Interviewer: At this site, a small alanine on a target helix sits among much bulkier neighbours. The target is a response regulator receiver domain-containing protein from Albimonas, possibly just one domain of it: MTPIPLIALVDDDAPFLRAMESLMRALGWRAEGFSSAEGFLGSTARTEAACIVSDVQMPGMGGMELMRRLAAEGGGAPVILVTARTEARLDEEARAGGALCLLRKPVEPQALIDCVSRALDAA

The starting binder is a nanobody, numbered sequentially rather than by an antibody scheme: QVQLVESGGGLVQPGGRLRLSCAASGFDFRLANFQWYRQSPGTERELVAAIFARDGSTDYGDSVKGRFTISRDNAKTTVYLEMNSLKPEDTATYYCSAIERTRMYWGRGTQVTVSS

Structure prediction before any mutation:
Amino acid sequence: MTPIPLIALVDDDAPFLRAMESLMRALGWRAEGFSSAEGFLGSTARTEAACIVSDVQMPGMGGMELMRRLAAEGGGAPVILVTARTEARLDEEARAGGALCLLRKPVEPQALIDCVSRALDAA
Amino acid sequence: QVQLVESGGGLVQPGGRLRLSCAASGFDFRLANFQWYRQSPGTERELVAAIFARDGSTDYGDSVKGRFTISRDNAKTTVYLEMNSLKPEDTATYYCSAIERTRMYWGRGTQVTVSS
């Protein structure tokens, strides 16, 4: 019996967070939403999550900084970044920082599904 | 050739009720998870309800809890959304969606308008 993977979702937009949680559960995965990077870092999901989906822009710590902190700890779960920003250089910044994917809002659900599926297969 | 065909939308007065149907074909209906989403112009799609194949459990958006019920009929390969106590803010295009394994499919939508 393989444990059901936990997907951590970090975004300060509550309706969007709820939609992502429901989507992950529809795929048969566990999901836990956090309204801030700080809330996620203070939780048991920090070490339990098999994949982390984070908004780039949040009050306080943003998704790029969250990703950098997790990488510095070593062995962290794959990170998928989501952003409403349009600057083309963000693709390279995300890749250089180790993100598995950078997705632009409004997020196409299939694109998120594909990225999370890849994250779980890599684990 | 997956198809999801919504029907049952229309114009209804506040406090009224409607039943939406989503006829599904082209995949194994019993294994799929189904959702209803809605979208008003200028907004992103909002999850309304979900029903999960494994255990038949359901989930609802906060704004519709207690008023809407999602259900499925395996024999008819159809998903329903029973909408009661409708409010003007429920006015939207309602979309059926299905997830089979890791593929998500969408219907074309049906319009629900709640107006005095």

Where do they meet?

Designer: That alanine is the target's Ala26. The binder's Gln35 and Phe52 rest against it, while in CDR3, Ile99 meets target Leu27 and Met104 meets Leu23 and Ile113. Every structure and change in binding here is computed, not measured.

Interviewer: Is p.Asn33Leu/p.Phe52Leu/p.Ile99Thr predicted to be deleterious to binding?

Designer: Yes, severely. Binder Asn33 only grazes Ala26, but Phe52 covers target Arg25 and Ala26, and Ile99 lies against Leu27. The variant has no reliable pose. Shrinking two hydrophobic contacts may be responsible, though the swaps can't be separated.

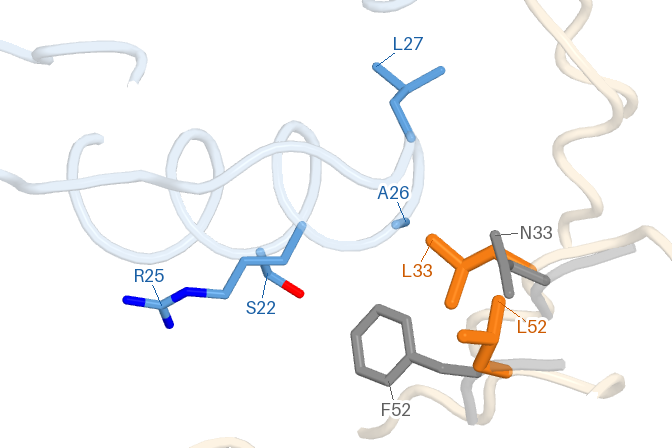
Swaps p.Phe52Leu and p.Asn33Leu overlaid on the earlier pose near Arg25 and Ala26, with old side chains gray, new ones orange and target residues blue. Here and below, any dashes link polar atoms that lie close in one sampled model; only those that persist from model to model count as bonds in the text.

Interviewer: Is p.Asn33Ile/p.Phe52Val/p.Thr102Leu predicted to be the better binder?

Designer: No, predicted far worse. Again the binder finds no dependable placement. Valine offers much less surface than the Phe52 ring, and Thr102, whose backbone hydrogen-bonds to target Gln110, becomes bulkier. Any of the three could contribute.

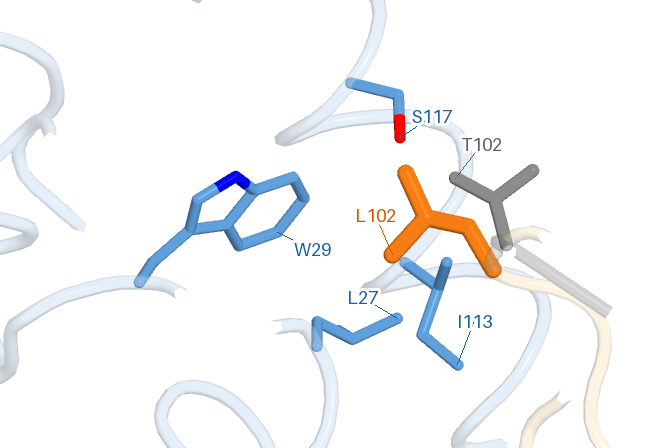
Swap p.Thr102Leu overlaid on the earlier pose near target Leu27, Trp29, Ile113 and Ser117.

Interviewer: Briefly, what is the expected effect of p.Ile99Leu/p.Arg101Lys?

Designer: It is expected to diminish binding, and the pose becomes uncertain. Binder Arg101 has no lasting target contact to lose, so I suspect the altered branching at position 99, against Leu27, without being able to isolate it.

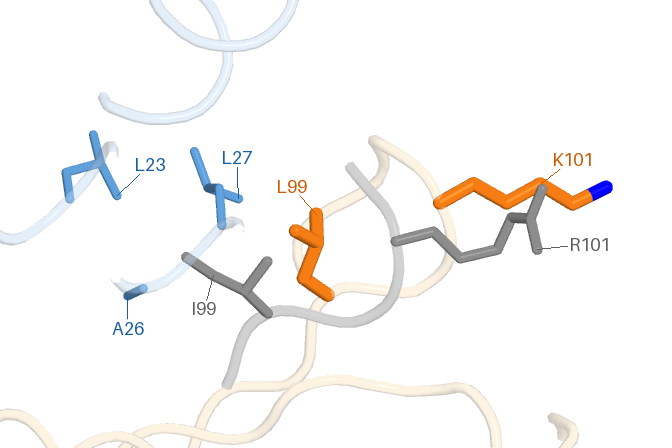
Swaps p.Ile99Leu and p.Arg101Lys with target Leu23, Ala26 and Leu27.

Interviewer: I need a binder at least as good as the running best. Does p.Glu100Phe clear that bar?

Designer: Yes, it is predicted to surpass it, and becomes the running best. Neither side chain at this CDR3 position steadily touches the target. Elsewhere, binder Ile99 gains Ala26 and Glu44 gains Pro106, while Leu47 leaves Ser22 and Lys65 nears the like-charged Arg18. The loop may settle differently, but the contacts give no direct explanation.

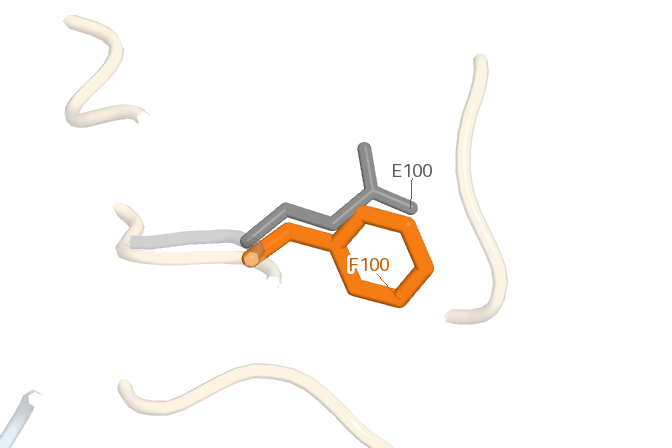
Swap p.Glu100Phe, with no target residue close enough to draw.

Interviewer: If p.Asp28Thr/p.Asn33Ser/p.Met104Ile were made, would binding suffer?

Designer: No, predicted binding improves greatly, and all three carry forward. Binder position 28 stays off the target. Asn33 by now lies against Ala26 and hydrogen-bonds to its backbone, and serine does both with less bulk. Ile104 trades target Leu23 for packing against Gln110, keeping Pro109, Ile113 and the backbone bond to Gln110. The credit belongs to the set.

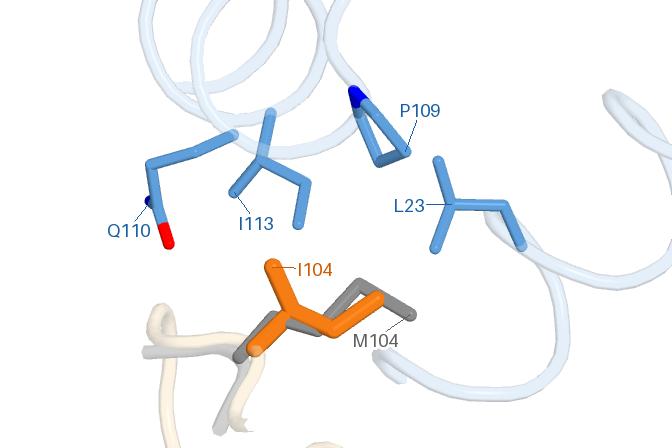
Swap p.Met104Ile with target Leu23, Pro109, Gln110 and Ile113.

Interviewer: Is p.Asp59Tyr/p.Ile99Tyr deleterious in the model?

Designer: Yes, strongly, with no trustworthy pose. Tyrosine can't reproduce the salt bridge from Asp59, in CDR2, to target Arg18, and a large ring may not fit where Ile99 nestles against Ala26 and Leu27.

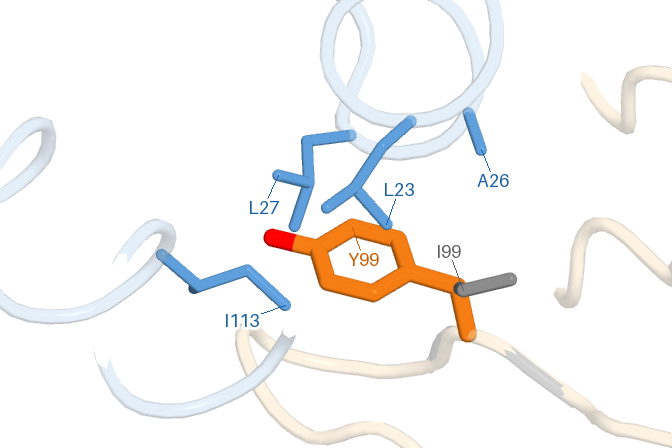
Swap p.Ile99Tyr overlaid on the earlier pose near target Leu23, Ala26, Leu27 and Ile113.

Interviewer: Is p.Phe34Leu/p.Ile104Met predicted to bind better?

Designer: Yes, predicted better, making it the running best. Restored Met104 reaches target Leu23 again and keeps Pro109 and the backbone bond, giving up packing against Gln110 and Ile113. Binder Arg54 gains Ile4, while Leu47 loses Ala19. Position 34, in CDR1, makes no steady contact either way, but could act indirectly, so methionine can't take sole credit.

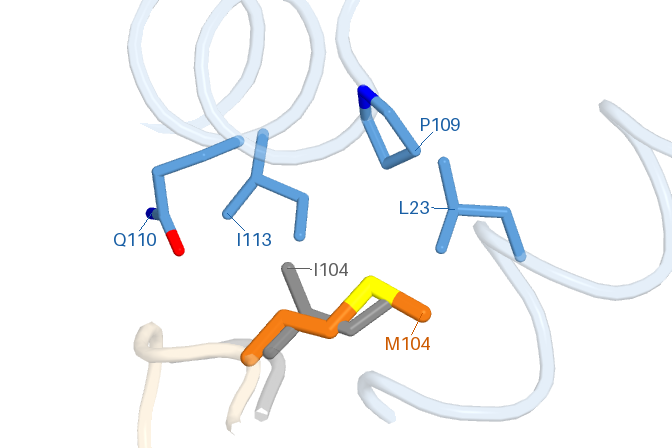
Swap p.Ile104Met with target Leu23, Pro109, Gln110 and Ile113.

Interviewer: In short, what should I expect from p.Ala50Gly/p.Phe52Tyr?

Designer: Expect much diminished binding. Tyr52 keeps the ring's contacts with target Ser22, Arg25 and Ala26, and both it and binder Gln35 gain hydrogen bonds to Ser22. Gly50 loses only a faint touch on Ser22. The contacts don't explain the drop; glycine's flexibility or the cost of burying a hydroxyl might.

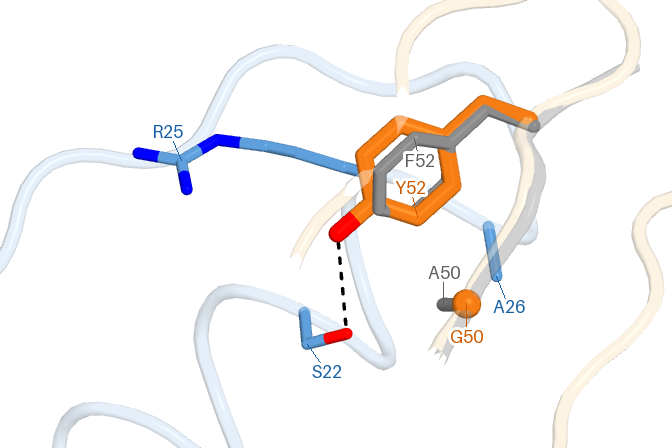
Swaps p.Phe52Tyr and p.Ala50Gly with target Ser22, Arg25 and Ala26.

Interviewer: Does p.Ser33Ala/p.Thr102Val at least match the running best?

Designer: No, it is predicted to fall far short. Each swap removes a hydroxyl. Ala33 still touches target Ala26 but can't hydrogen-bond to its backbone, whereas Val102 keeps its backbone bond to Gln110. Binder Arg54 also leaves Ile4. The missing serine bond is a plausible cause.

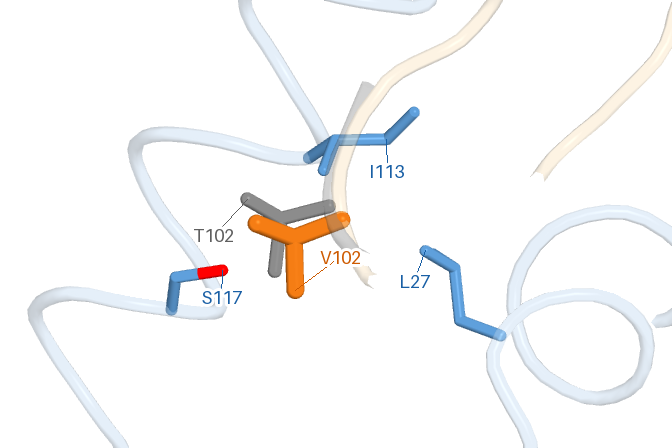
Swap p.Thr102Val with target Leu27, Ile113 and Ser117.

Interviewer: Would binding suffer with p.Ser33Pro alone?

Designer: Yes, predicted binding suffers badly. Proline sits against Ala26 but has no hydrogen to donate to its backbone, and it may distort CDR1. Binder Asp59 gains a hydrogen bond to Ser22, and Arg54 loses Ile4. Touching Ala26 seems insufficient.

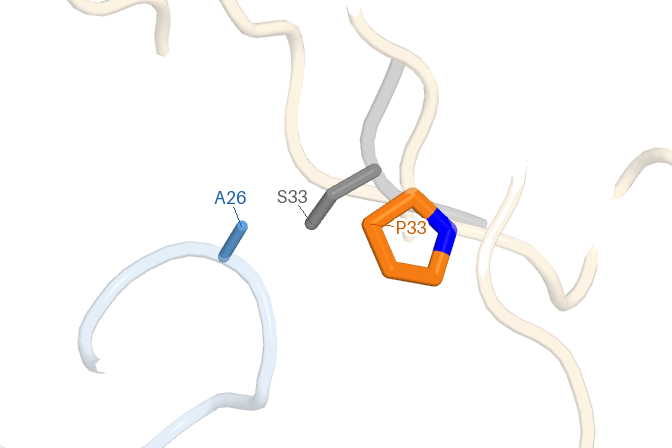
Swap p.Ser33Pro with target Ala26.

Interviewer: Is p.Ala50Thr/p.Phe52Gln/p.Met104Val expected to be deleterious?

Designer: Yes, highly. Thr50 skims target Ser22 as alanine does. Gln52 hydrogen-bonds to the Ala26 backbone but loses Ser22, and the short Val104 rests on Gln110 instead of Leu23 and Pro109. I infer that the new contacts don't repay the lost hydrophobic cover.

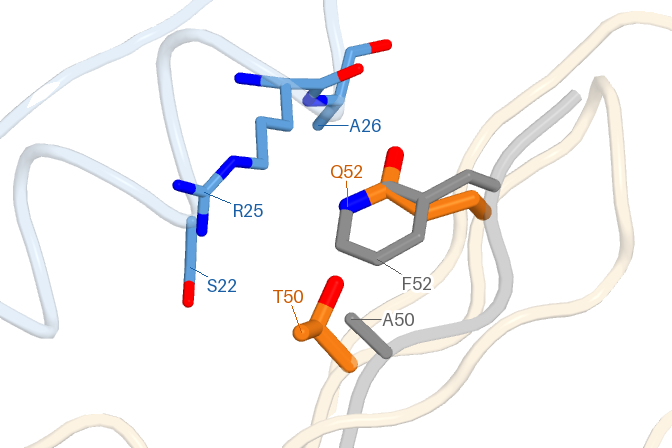
Swaps p.Phe52Gln and p.Ala50Thr with target Ser22, Arg25 and Ala26.

Interviewer: Is p.Met104Phe the better binder by prediction?

Designer: No, predicted comparable, so methionine stays. The ring keeps target Leu23, Pro109 and the backbone bond to Gln110, and adds Ile113. Binder Trp106 gains Pro109 and Leu47 gains Ala19, while Arg54 loses Ile4. This patch seems to accept either large hydrophobic side chain.

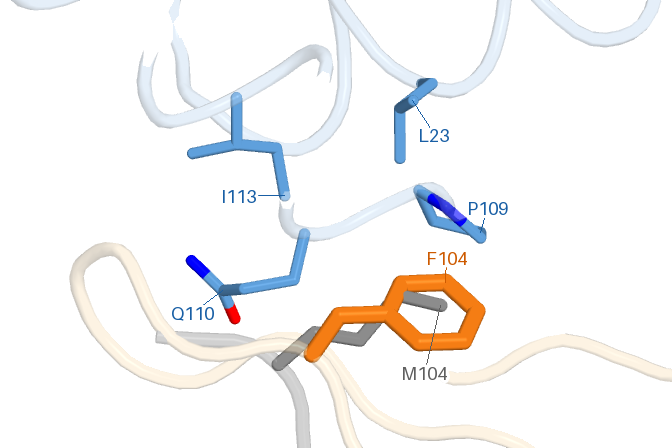
Swap p.Met104Phe with target Leu23, Pro109, Gln110 and Ile113.

Interviewer: What is the expected effect of p.Phe52Leu/p.Ile99Leu?

Designer: It is expected to diminish binding sharply. Leu52 holds target Arg25 and Ala26 but loses Ser22, and Leu99 keeps isoleucine's partners, Ala26 and Leu27. So little changes that shape probably matters, as branched leucine can't mimic a flat ring.

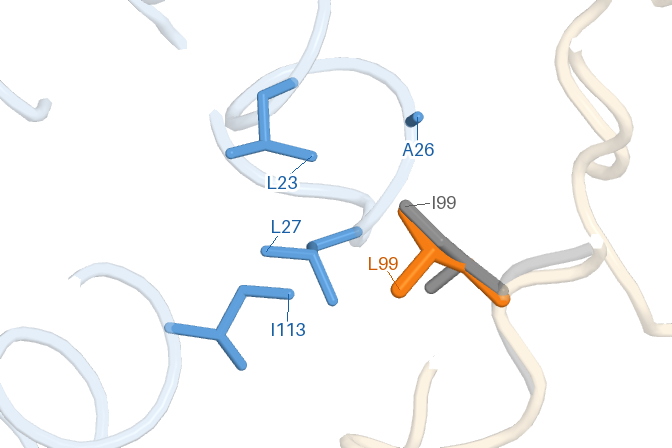
Swap p.Ile99Leu with target Leu23, Ala26, Leu27 and Ile113.

Interviewer: Does p.Ser33Leu/p.Phe52Leu/p.Met104Pro clear the bar set by the running best?

Designer: No, the prediction puts it far below, without a credible pose. It removes the binder's hydroxyl at Ala26, its ring over Ser22 and Arg25, and its reach to Leu23. Proline also lacks the backbone NH that may bond to Gln110.

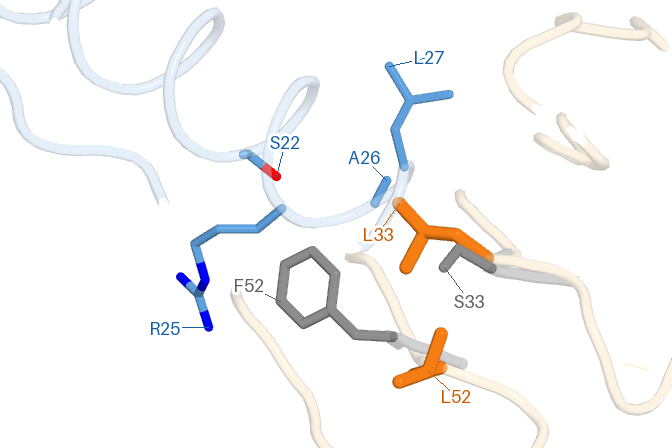
Swaps p.Phe52Leu and p.Ser33Leu overlaid on the earlier pose near target Ser22, Arg25, Ala26 and Leu27.

Interviewer: If only p.Phe52Ile were made, would binding suffer?

Designer: Yes, it is predicted to suffer. Where phenylalanine spans target Ser22, Arg25 and Ala26, isoleucine just brushes Arg25. Binder Leu47, Asp59 and Asp62 pick up contacts, apparently without compensating. This isolates position 52 and suggests that hydrophobicity without the ring's breadth isn't enough.

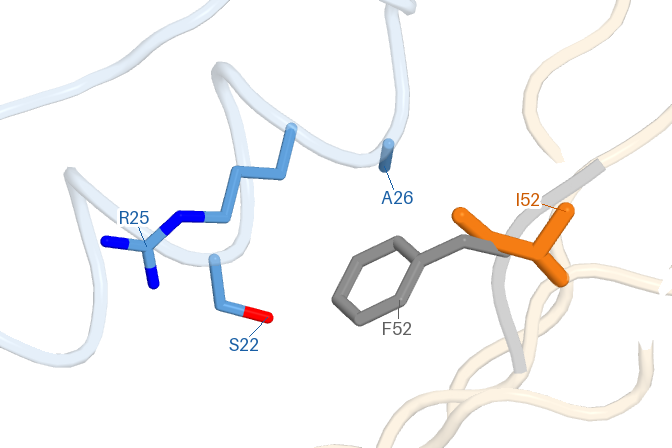
Swap p.Phe52Ile with target Ser22, Arg25 and Ala26.

Interviewer: Is p.Ser33Asn predicted to be deleterious?

Designer: Yes, severely. Asparagine keeps both the packing and the hydrogen bond at target Ala26, yet binder Phe52 loses Ser22 and Arg54 loses Ile4. Its extra bulk may nudge the binder away. This also suggests serine contributed to the earlier three-swap gain.

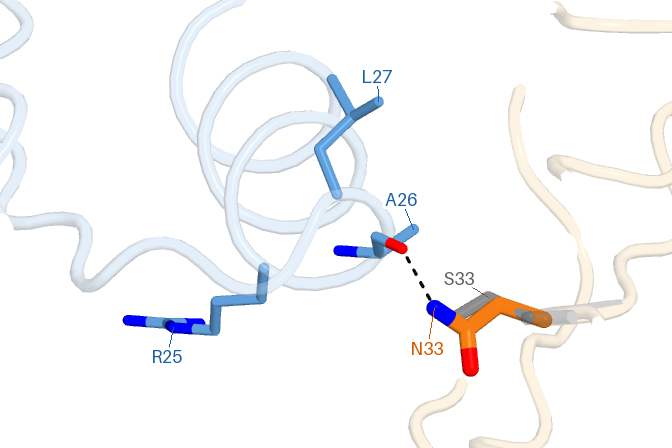
Swap p.Ser33Asn with target Arg25, Ala26 and Leu27.

Interviewer: Is p.Thr28Glu/p.Arg103Lys predicted to bind better?

Designer: No, predicted comparable, and the running best stands. Binder position 28 still has no steady contact, and Lys103 keeps arginine's charge and its glancing touch on target Gln110. Both look peripheral.

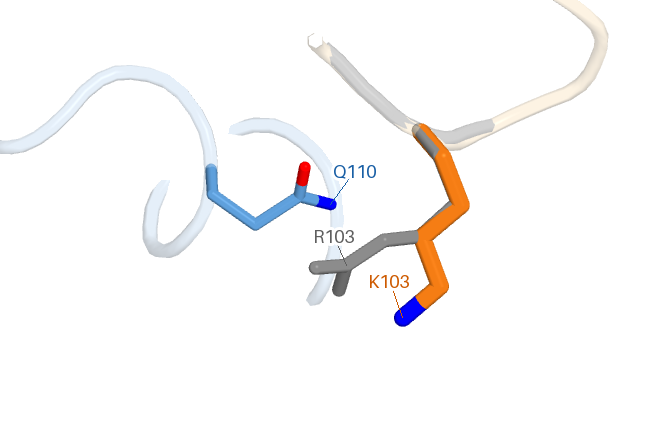
Swap p.Arg103Lys with target Gln110.

Interviewer: And the short answer on p.Ser33Gly/p.Arg103Tyr?

Designer: It is expected to diminish binding greatly. Glycine gives up both the packing and the hydrogen bond at target Ala26, while Tyr103 grazes Gln110 as arginine does. Losing serine is the likelier cause, though tyrosine isn't tested alone.

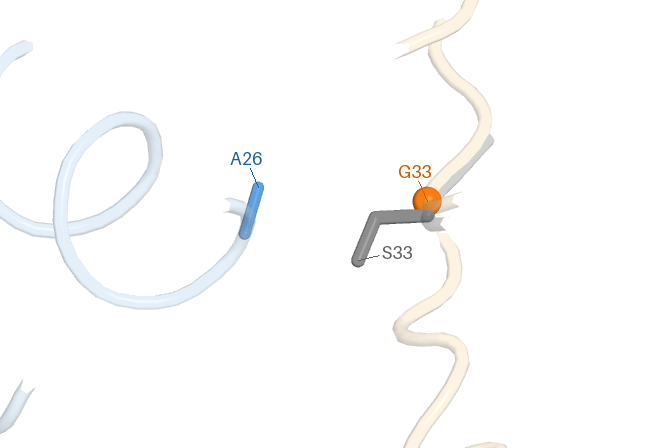
Swap p.Ser33Gly with target Ala26.

Interviewer: Which design is best overall?

Designer: The one carrying p.Asp28Thr/p.Asn33Ser/p.Phe34Leu/p.Glu100Phe, predicted to bind far better than the start, with a confidently modelled interface: QVQLVESGGGLVQPGGRLRLSCAASGFTFRLASLQWYRQSPGTERELVAAIFARDGSTDYGDSVKGRFTISRDNAKTTVYLEMNSLKPEDTATYYCSAIFRTRMYWGRGTQVTVSS

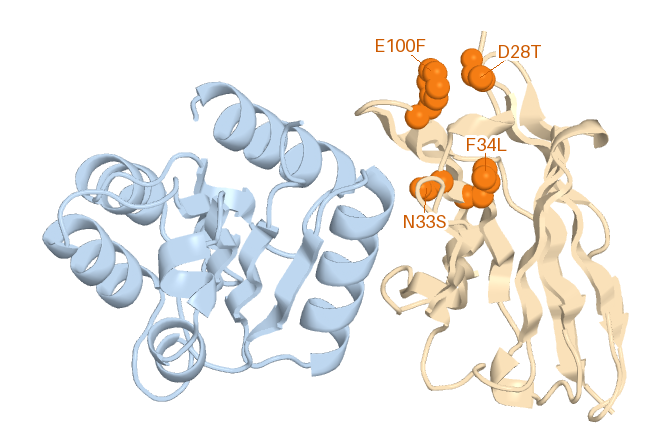
The whole final complex, target pale blue and binder pale orange, with side chains that differ from the start as orange spheres.

Interviewer: What does this target want from a binder?

Designer: The predictions favor a close fit around target Ala26. At binder position 33 they favor serine, small yet able to hydrogen-bond to the backbone. At 52 they favor phenylalanine across Ser22, Arg25 and Ala26. Ile99 against Ala26 and Leu27 is worth keeping, though it is never swapped alone. Position 104 suits methionine or phenylalanine against Leu23 and Pro109, with the backbones of 102 and 104 bonding to Gln110.

Around that core, the final model pairs binder Asp59 with target Arg25 and Asp62 with Arg18, while Glu44 meets Pro106 and Arg54 meets Ile4 and Gly28. Phe100 is favored despite making no steady contact.

The predictions argue against extra bulk or a lost hydroxyl at 33, against replacing the ring at 52 with a branched side chain, and against assuming that more hydrogen bonds mean a better design.